# Point mutations in a minibinder against a Devosia DUF4262 protein

The target was a DUF4262 domain-containing protein from an unclassified Devosia.

Target sequence: MIRFSVSLKKRGLVIPAMPGGYGLPPVAFTIGGAATGHPDLIMYGIAPGLAVPSLENAFSVVKERWPFPNFEFSDQVLAGYDVRFRDVSRSDLLHRTMVLTRAFNLQKKFSQTPLLQVLWPDENGVFPHESGCDAGVAACQRIKGLRN

Starting binder sequence: PIALLLLLIDLVLDLQPEFDDVDITIDVEIDDDDDLPKDDLENAIKKLRSAIKKAIKDLKKDDDDDDDDDRRLILFFYFPFGGSDVPVVVKITK

Here is the predicted structure of the unmutated complex.
């Protein structure tokens, strides 16, 4: 049994999302950043009901502030938390998510679109790329083959 | 199941320029064992496209003056792919 959603938000932002299951974490991502001259976004480990609104917020942050350094933070994405934006390569992300690969290729709007992963912290404020992050929080956000 | 997801993404992107003042969410529940025949996928996409366009037209035409709530329509579909019906729920909010 597979469930997924596709959301079209006002002003044309498209957010496919899957709730996860069978050992796979939830995932959601944006389609629309290349048309506006900034990266698209991806978020792992958060269920679609929260991830979709969070990605809307993150898209607005990136639209206003891009470019910025790797691991730049924002408190305007996920209520009550800081998040950090990790620059991820498409090839590493493509190996993890075949749906994402096909979705970007189908649209043909960009050949090498930058992607930012929205990282969220554990209960002690520790992010997945930092020492001491809760193992479950780190594991559901890990992209194989990607080094900082 | 991936083919349906990609066709739905393409459908939503085709609607995007025409309907930038509404929110649309398409939720799908499908068994991962069944492949969906191409003709059935194309027919489902055509039906969804027509129903979504009609629903948005109805939302704009049937404006109730002085309603504080956002206008919302929910469409339910059951597409008979192979051996079982595939439920699709479309939510449209103005």
């Amino acid at each position: 049994m597979i469930r997924f959603s596709v959301s079209l938000k006002k002003r044309g932002l498209v957010i496919p999302a899957m709730p996860g299951g069978y050992g796979l974490p939830p995932v959601a991502f944006t389609i629309g950043g290349a048309a506006t001259g900034h990266p698209d976004l991806i978020m792992y480990g958060i269920a679609p009901g929260l991830a979709v609104p969070s990605l809307e917020n993150a898209f607005s942050v990136v639209k206003e502030r891009w470019p910025f350094p790797n691991f730049e933070f924002s408190d305007q994405v996920l209520a009550g938390y800081d998040v950090r934006f990790r620059d991820v390569s498409r090839s590493d992300l493509l190996h993890r998510t075949m749906v994402l690969t096909r979705a970007f290729n189908l649209q043909k709007k960009f050949s090498q679109t930058p992607l930012l992963q929205v990282l969220w912290p554990d209960e002690n404020g520790v992010f997945p790329h930092e020492s001491g992050c809760d193992a479950g929080v780190a594991a559901c956000q890990r992209i194989k083959g990607l080094r900082n | 199941p991936i083919a349906l997801l990609l066709l739905l993404i393409d459908l939503v992107l085709d609607l995007q320029p025409e309907f930038d003042d509404v929110d649309i969410t398409i939720d799908v529940e499908i068994d991962d064992d069944d492949d969906l025949p191409k003709d059935d996928l194309e027919n489902a996409i055509k039906k969804l496209r027509s129903a979504i366009k009609k629903a948005i037209k109805d939302l704009k035409k049937d404006d109730d003056d002085d309603d504080d709530d956002d206008r919302r329509l929910i469409l339910f579909f059951y597409f008979p792919f192979g051996g079982s019906d595939v439920p699709v729920v479309v939510k449209i909010t103005k």

All structures and binding outcomes described here were computed rather than measured.

## D31G

The D31G mutant performed about as well as the starting design in silico. The binder's loop residue Asp31 only grazed target Met1, as did glycine. Neighboring Asp32 gained a hydrogen bond to the Met1 backbone, without evident benefit.

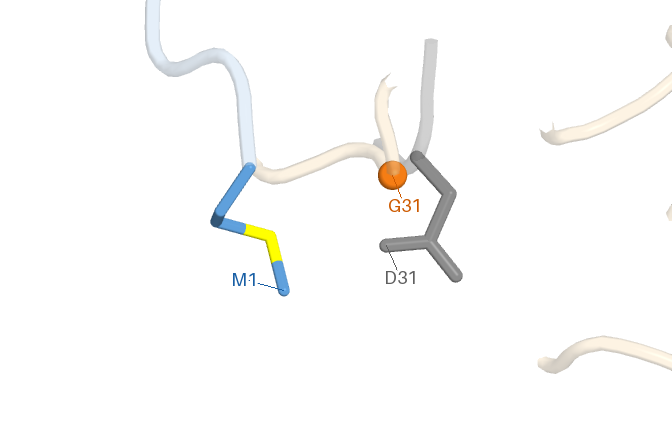
D31G beside target Met1, with the old side chain in gray, the new in orange and target residues in blue. Only one of the repeated predictions is pictured each time, with dashes for its possible hydrogen bonds; the description keeps to bonds found in a majority of the models.

## Q16K

Q16K left predicted binding essentially unchanged. Gln16, in the binder's first helix, lay against target Leu8 and Gly12 and hydrogen-bonded to the Gly12 backbone. Lysine reproduced these contacts, so its positive charge appeared to add little.

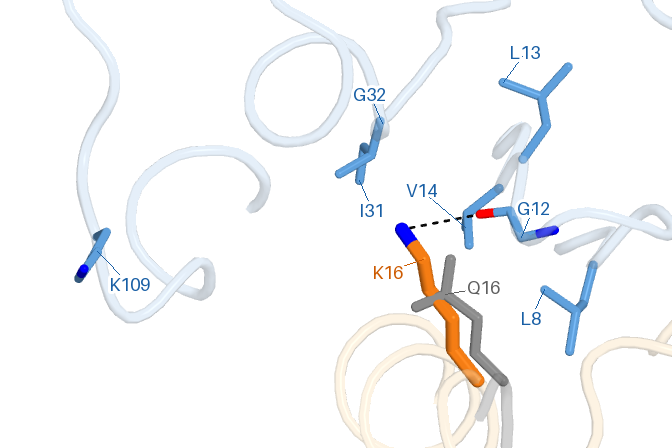
Q16K with target Leu8, Gly12, Val14 and Ile31.

## L5F

The L5F mutant outperformed the baseline in silico. Leu5, in the same helix, had packed only against target Phe4. Phenylalanine kept that contact and also reached Val6, Pro16, Ala17, Met18 and Val99. The larger ring probably filled a hydrophobic patch that leucine had left partly uncovered. L5F became the baseline.

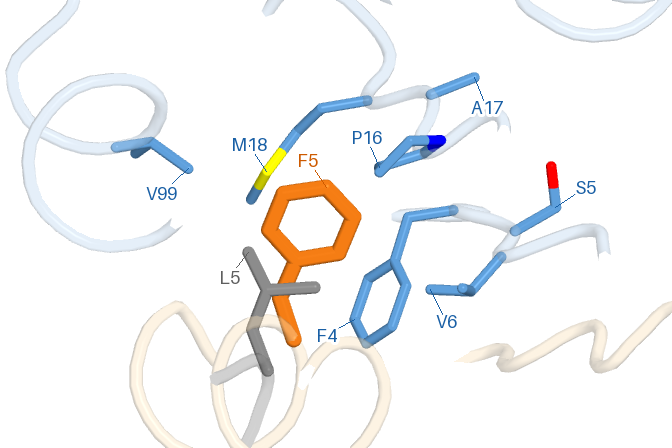
L5F among target Phe4, Val6, Pro16, Ala17, Met18 and Val99.

## L4N

With L4N, the binder was predicted to bind far more weakly. Its helical Leu4 had rested on target Phe4, whereas asparagine found no stable partner. Binder Leu8 and Val28 also lost Phe4, and Ile9 lost target Val6. Binder Ile30 picked up Phe4, and hydrogen bonds formed to target Ser5 and Ser7, but these did not compensate. A polar amide apparently disrupted the nonpolar cluster around the target's ring.

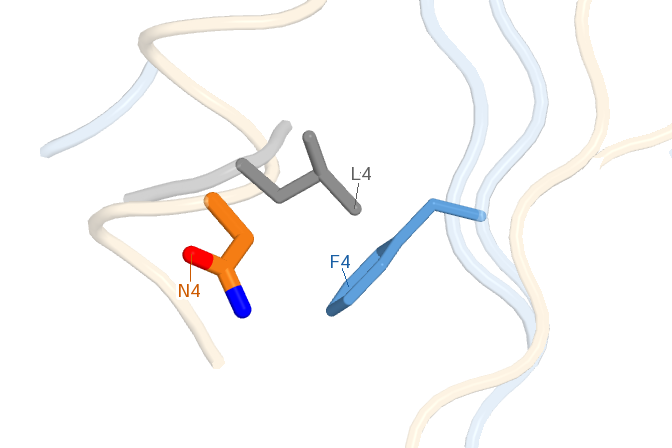
L4N next to target Phe4.

## F5H

F5H underperformed the baseline in silico. Histidine retained target Phe4 and Met18 and hydrogen-bonded to the Ser5 backbone, but gave up Val6, Pro16, Ala17 and Val99. Binder Leu6 also lost target Ala103. The smaller, more polar ring seemed a poorer match for this hydrophobic surface.

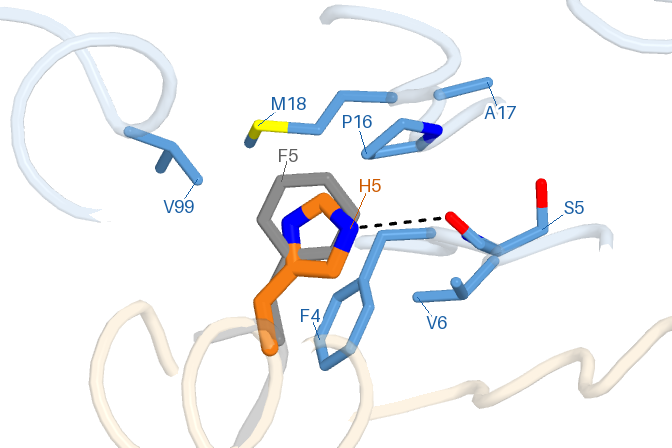
F5H with target Phe4, Ser5, Val6, Pro16 and Met18.

## I26Y

Predicted binding was much weaker for I26Y. Ile26 lay in the binder's first strand, paired backbone to backbone with target Val6. The tyrosine mutant yielded no reliable model of the complex, so its contacts could not be read. A bulky ring may have been hard to accommodate where a β-branched, strand-favoring residue had been.

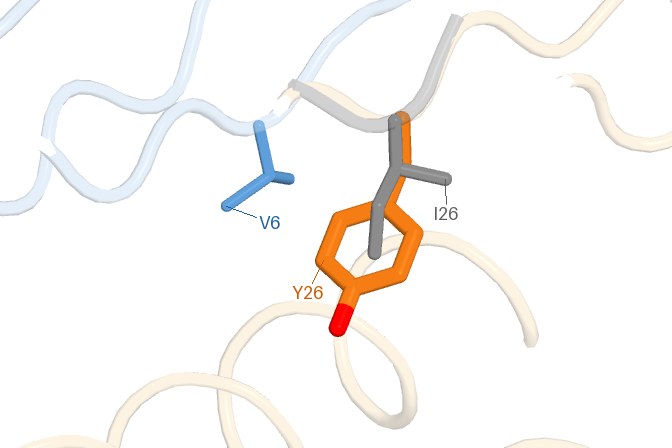
I26Y opposite target Val6.

## V28F

V28F neither gained nor lost appreciably in silico. Further along the binder strand, phenylalanine preserved both the backbone hydrogen bonding and the packing of Val28 with target Phe4. Binder Pro1 and Ile30 gained contact with Phe4 and Asp27 bonded to target Ser5, while binder Leu4 lost Phe4 and binder Ile2 and Phe5 lost target Val99. These shifts may have canceled out, and the baseline kept valine.

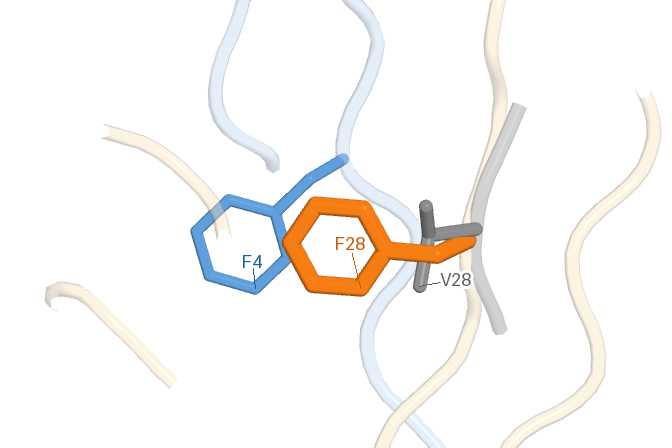
V28F against target Phe4.

## F5Y

The F5Y mutant was predicted to bind more weakly than the baseline. Tyrosine still covered target Phe4, Val6, Pro16 and Met18, and it hydrogen-bonded to the Ala17 backbone. However, both it and binder Ile2 lost target Val99, and binder Leu6 lost target Ala103. As with histidine, a new hydrogen bond apparently could not repay the loss of nonpolar packing.

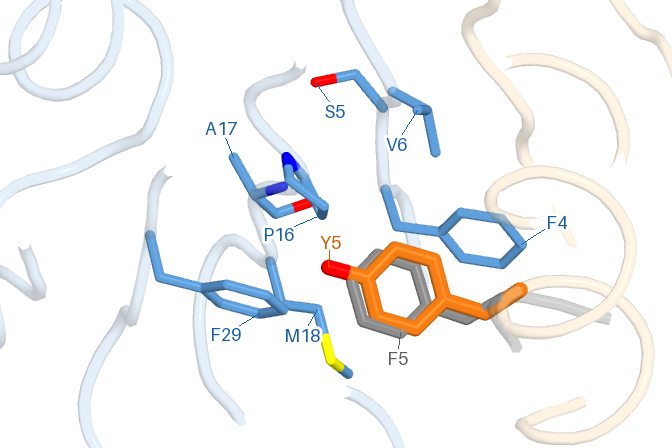
F5Y with target Phe4, Val6, Pro16, Ala17 and Met18.

## V12Y

V12Y underperformed by a wide margin in silico. The binder's helical Val12 had nestled against target Val6, Leu8 and Val14. With tyrosine, no trustworthy binding arrangement emerged. The likely explanation was crowding, since a site suited to valine might have little room for a phenol ring.

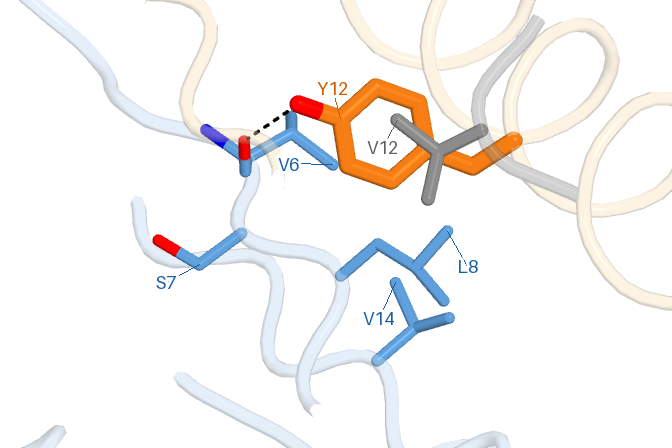
V12Y near target Val6, Leu8 and Val14.

## D27W

D27W was predicted to bind about as tightly as the baseline and was not retained. Asp27, in the binder strand, merely brushed target Phe4 and Ser5. Tryptophan packed against Ser5, but binder Ile2 lost target Val99 and binder Leu6 lost target Ala103. A small polar serine probably offered the indole little hydrophobic surface to bury.

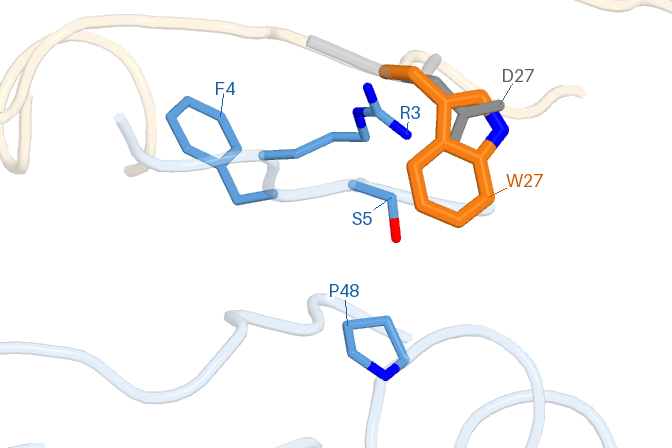
D27W beside target Arg3, Phe4 and Ser5.

## I26F

The I26F mutant underperformed in silico, though less severely than I26Y. Phenylalanine maintained the backbone pairing with target Val6, but binder Phe5 lost target Ala17 and binder Leu6 lost target Ala103. Both aromatic replacements thus fared worse than isoleucine, suggesting that bulk here disturbed the seating of the binder helix.

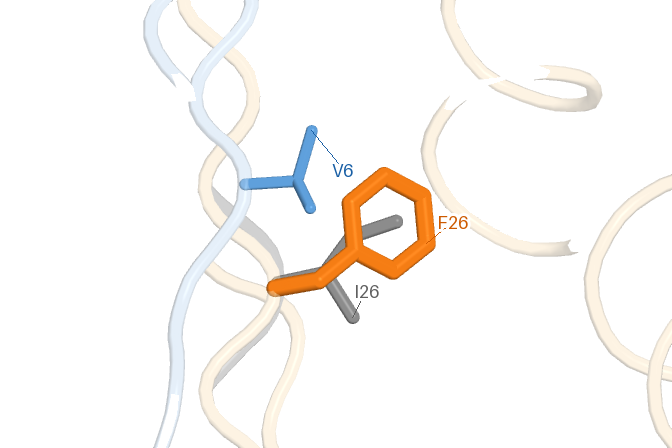
I26F opposite target Val6.

## I9Q

I9Q was predicted to weaken binding greatly. In the baseline, Ile9 of the binder helix contacted target Val6, Pro16 and Leu106, all nonpolar. The glutamine mutant could not be placed on the target with confidence. Burying an amide among side chains unable to hydrogen-bond with it was probably costly.

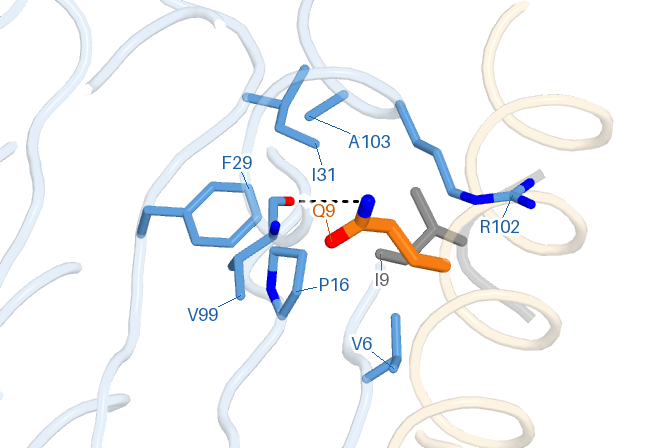
I9Q with target Val6, Pro16, Phe29 and Ile31.

## Q16R

The Q16R mutant was predicted to bind more tightly than the baseline. Arginine kept the contacts of Gln16 with target Leu8 and Gly12, added packing against Val14, and formed a further hydrogen bond to the Ile31 backbone. Because lysine had brought no gain, albeit before L5F, charge alone was an unlikely cause. The long reach and multiple donors of arginine offered a better explanation. L5F/Q16R became the baseline.

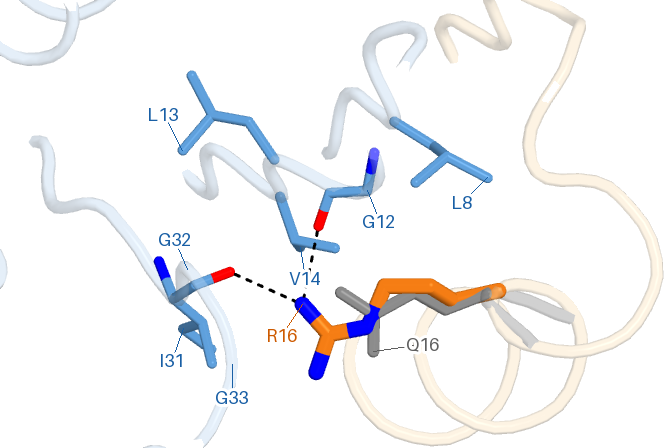
Q16R with target Leu8, Gly12, Val14 and Ile31.

## L6M

L6M matched the baseline in silico and was not carried forward. Leu6, in the binder helix, leaned on Arg102 and Ala103 of a target helix. Flexible methionine extended this contact to Val99 and Leu106, and binder Asp32 gained a hydrogen bond to target Tyr22. The contacts did not explain why this brought no benefit.

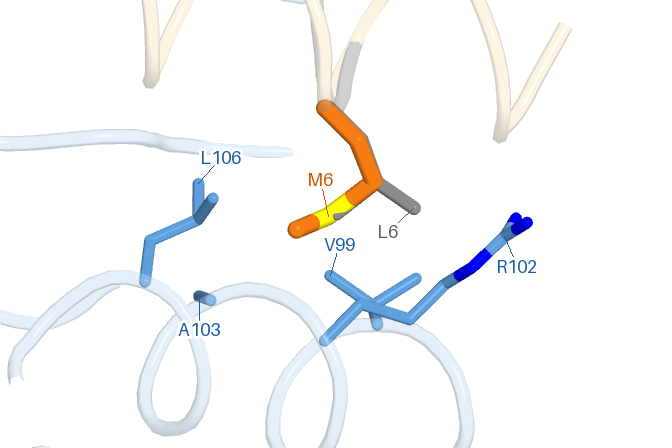
L6M against target Val99, Arg102, Ala103 and Leu106.

## I30V

Little changed in predicted binding with I30V, and the baseline kept isoleucine. Both residues continued the binder strand's backbone pairing with target Ile2. Valine is also β-branched, and the methyl group it lacks seemed dispensable here.

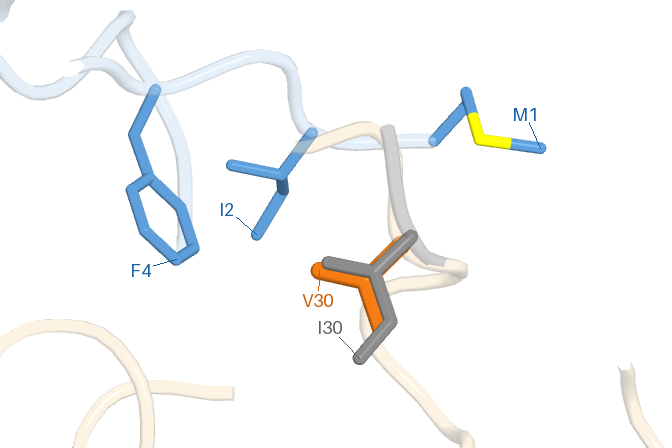
I30V near target Met1, Ile2 and Phe4.

## L8V

L8V outperformed the baseline in silico. At this position in the binder helix, both leucine and valine packed against target Phe4. Elsewhere, binder Thr25 gained a hydrogen bond to target Ser7, and binder Pro1 replaced Asp32 against target Ile2. On the other hand, binder Ile9 lost target Val6, binder Lys94 lost a backbone hydrogen bond to target Lys10, and binder Asp23 approached the like-charged target Glu56.

The smaller side chain may have let the helix and strand settle more favorably, although these mixed changes gave no clear explanation. L5F/L8V/Q16R became the baseline.

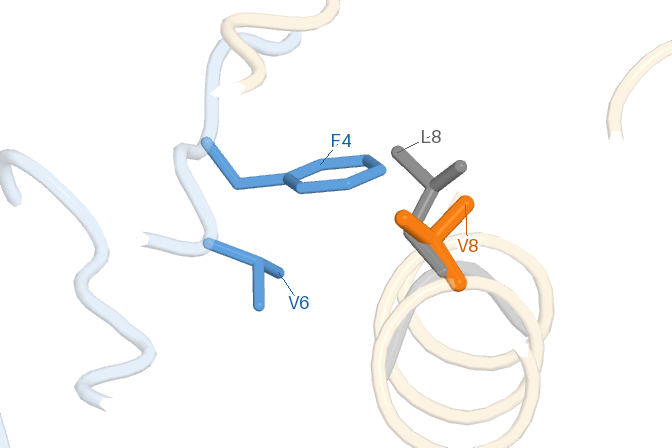
L8V beside target Phe4 and Val6.

## V22T

The V22T mutant was predicted to bind far more weakly. Val22, in the loop leading into the binder strand, made only glancing contact with target Leu8, Lys9 and Lys10, and threonine grazed just Leu8. Binder Thr25 lost its bond to target Ser7, yet binder Val8 and Ile9 gained target Val6, and binder Asp23 moved away from target Glu56. The contacts did not account for so large a drop. Replacing a methyl with a hydroxyl may have unsettled the binder's own packing.

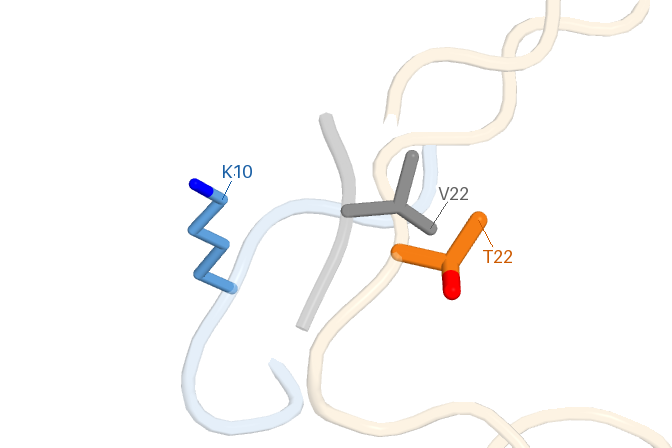
V22T near target Lys10.

## The resulting design

The best design overall was L5F/L8V/Q16R, which far outperformed the starting binder in silico and had a confidently modeled interface.

Final binder sequence: PIALFLLVIDLVLDLRPEFDDVDITIDVEIDDDDDLPKDDLENAIKKLRSAIKKAIKDLKKDDDDDDDDDRRLILFFYFPFGGSDVPVVVKITK

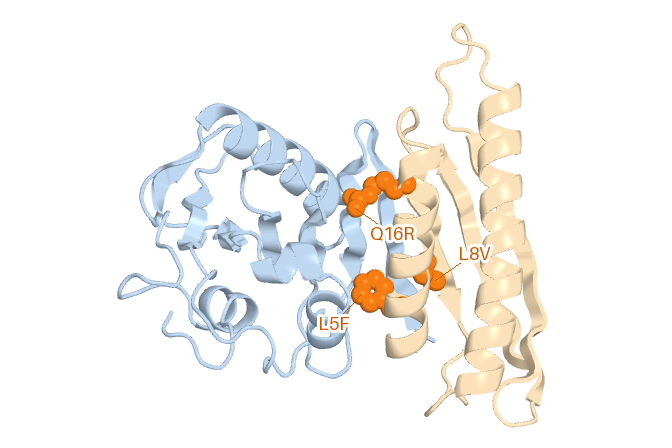
The final complex, with the target in pale blue, the binder in pale orange and the mutated side chains as orange spheres.

## What the predictions favored for this target

The predictions favored a binder that laid a strand along the target's N-terminal strand and covered the adjoining hydrophobic surface with a helix. Binder Ile24, Ile26, Val28 and Ile30 paired through their backbones with target Leu8, Val6, Phe4 and Ile2, respectively. Position 26 preferred isoleucine to aromatic rings, whereas phenylalanine at 28, valine at 30, tryptophan at 27 and glycine at 31 were tolerated without gain.

On the binder helix, the models favored nonpolar side chains of the appropriate size. Leu4 and the smaller Val8 met target Phe4, while Phe5 spanned target Phe4, Pro16, Met18, Val99 and Leu100. Binder Ile9 lay against target Pro16, and binder Val12 against target Val6 and Val14. Leucine or methionine at position 6 served equally against the target helix. At position 16, arginine was preferred, reaching the backbone of target Gly12 and Ile31.

The changes to avoid, by these predictions, were polar groups at binder positions 4, 5, 9 and 22, tyrosine at 12, and aromatic rings at 26.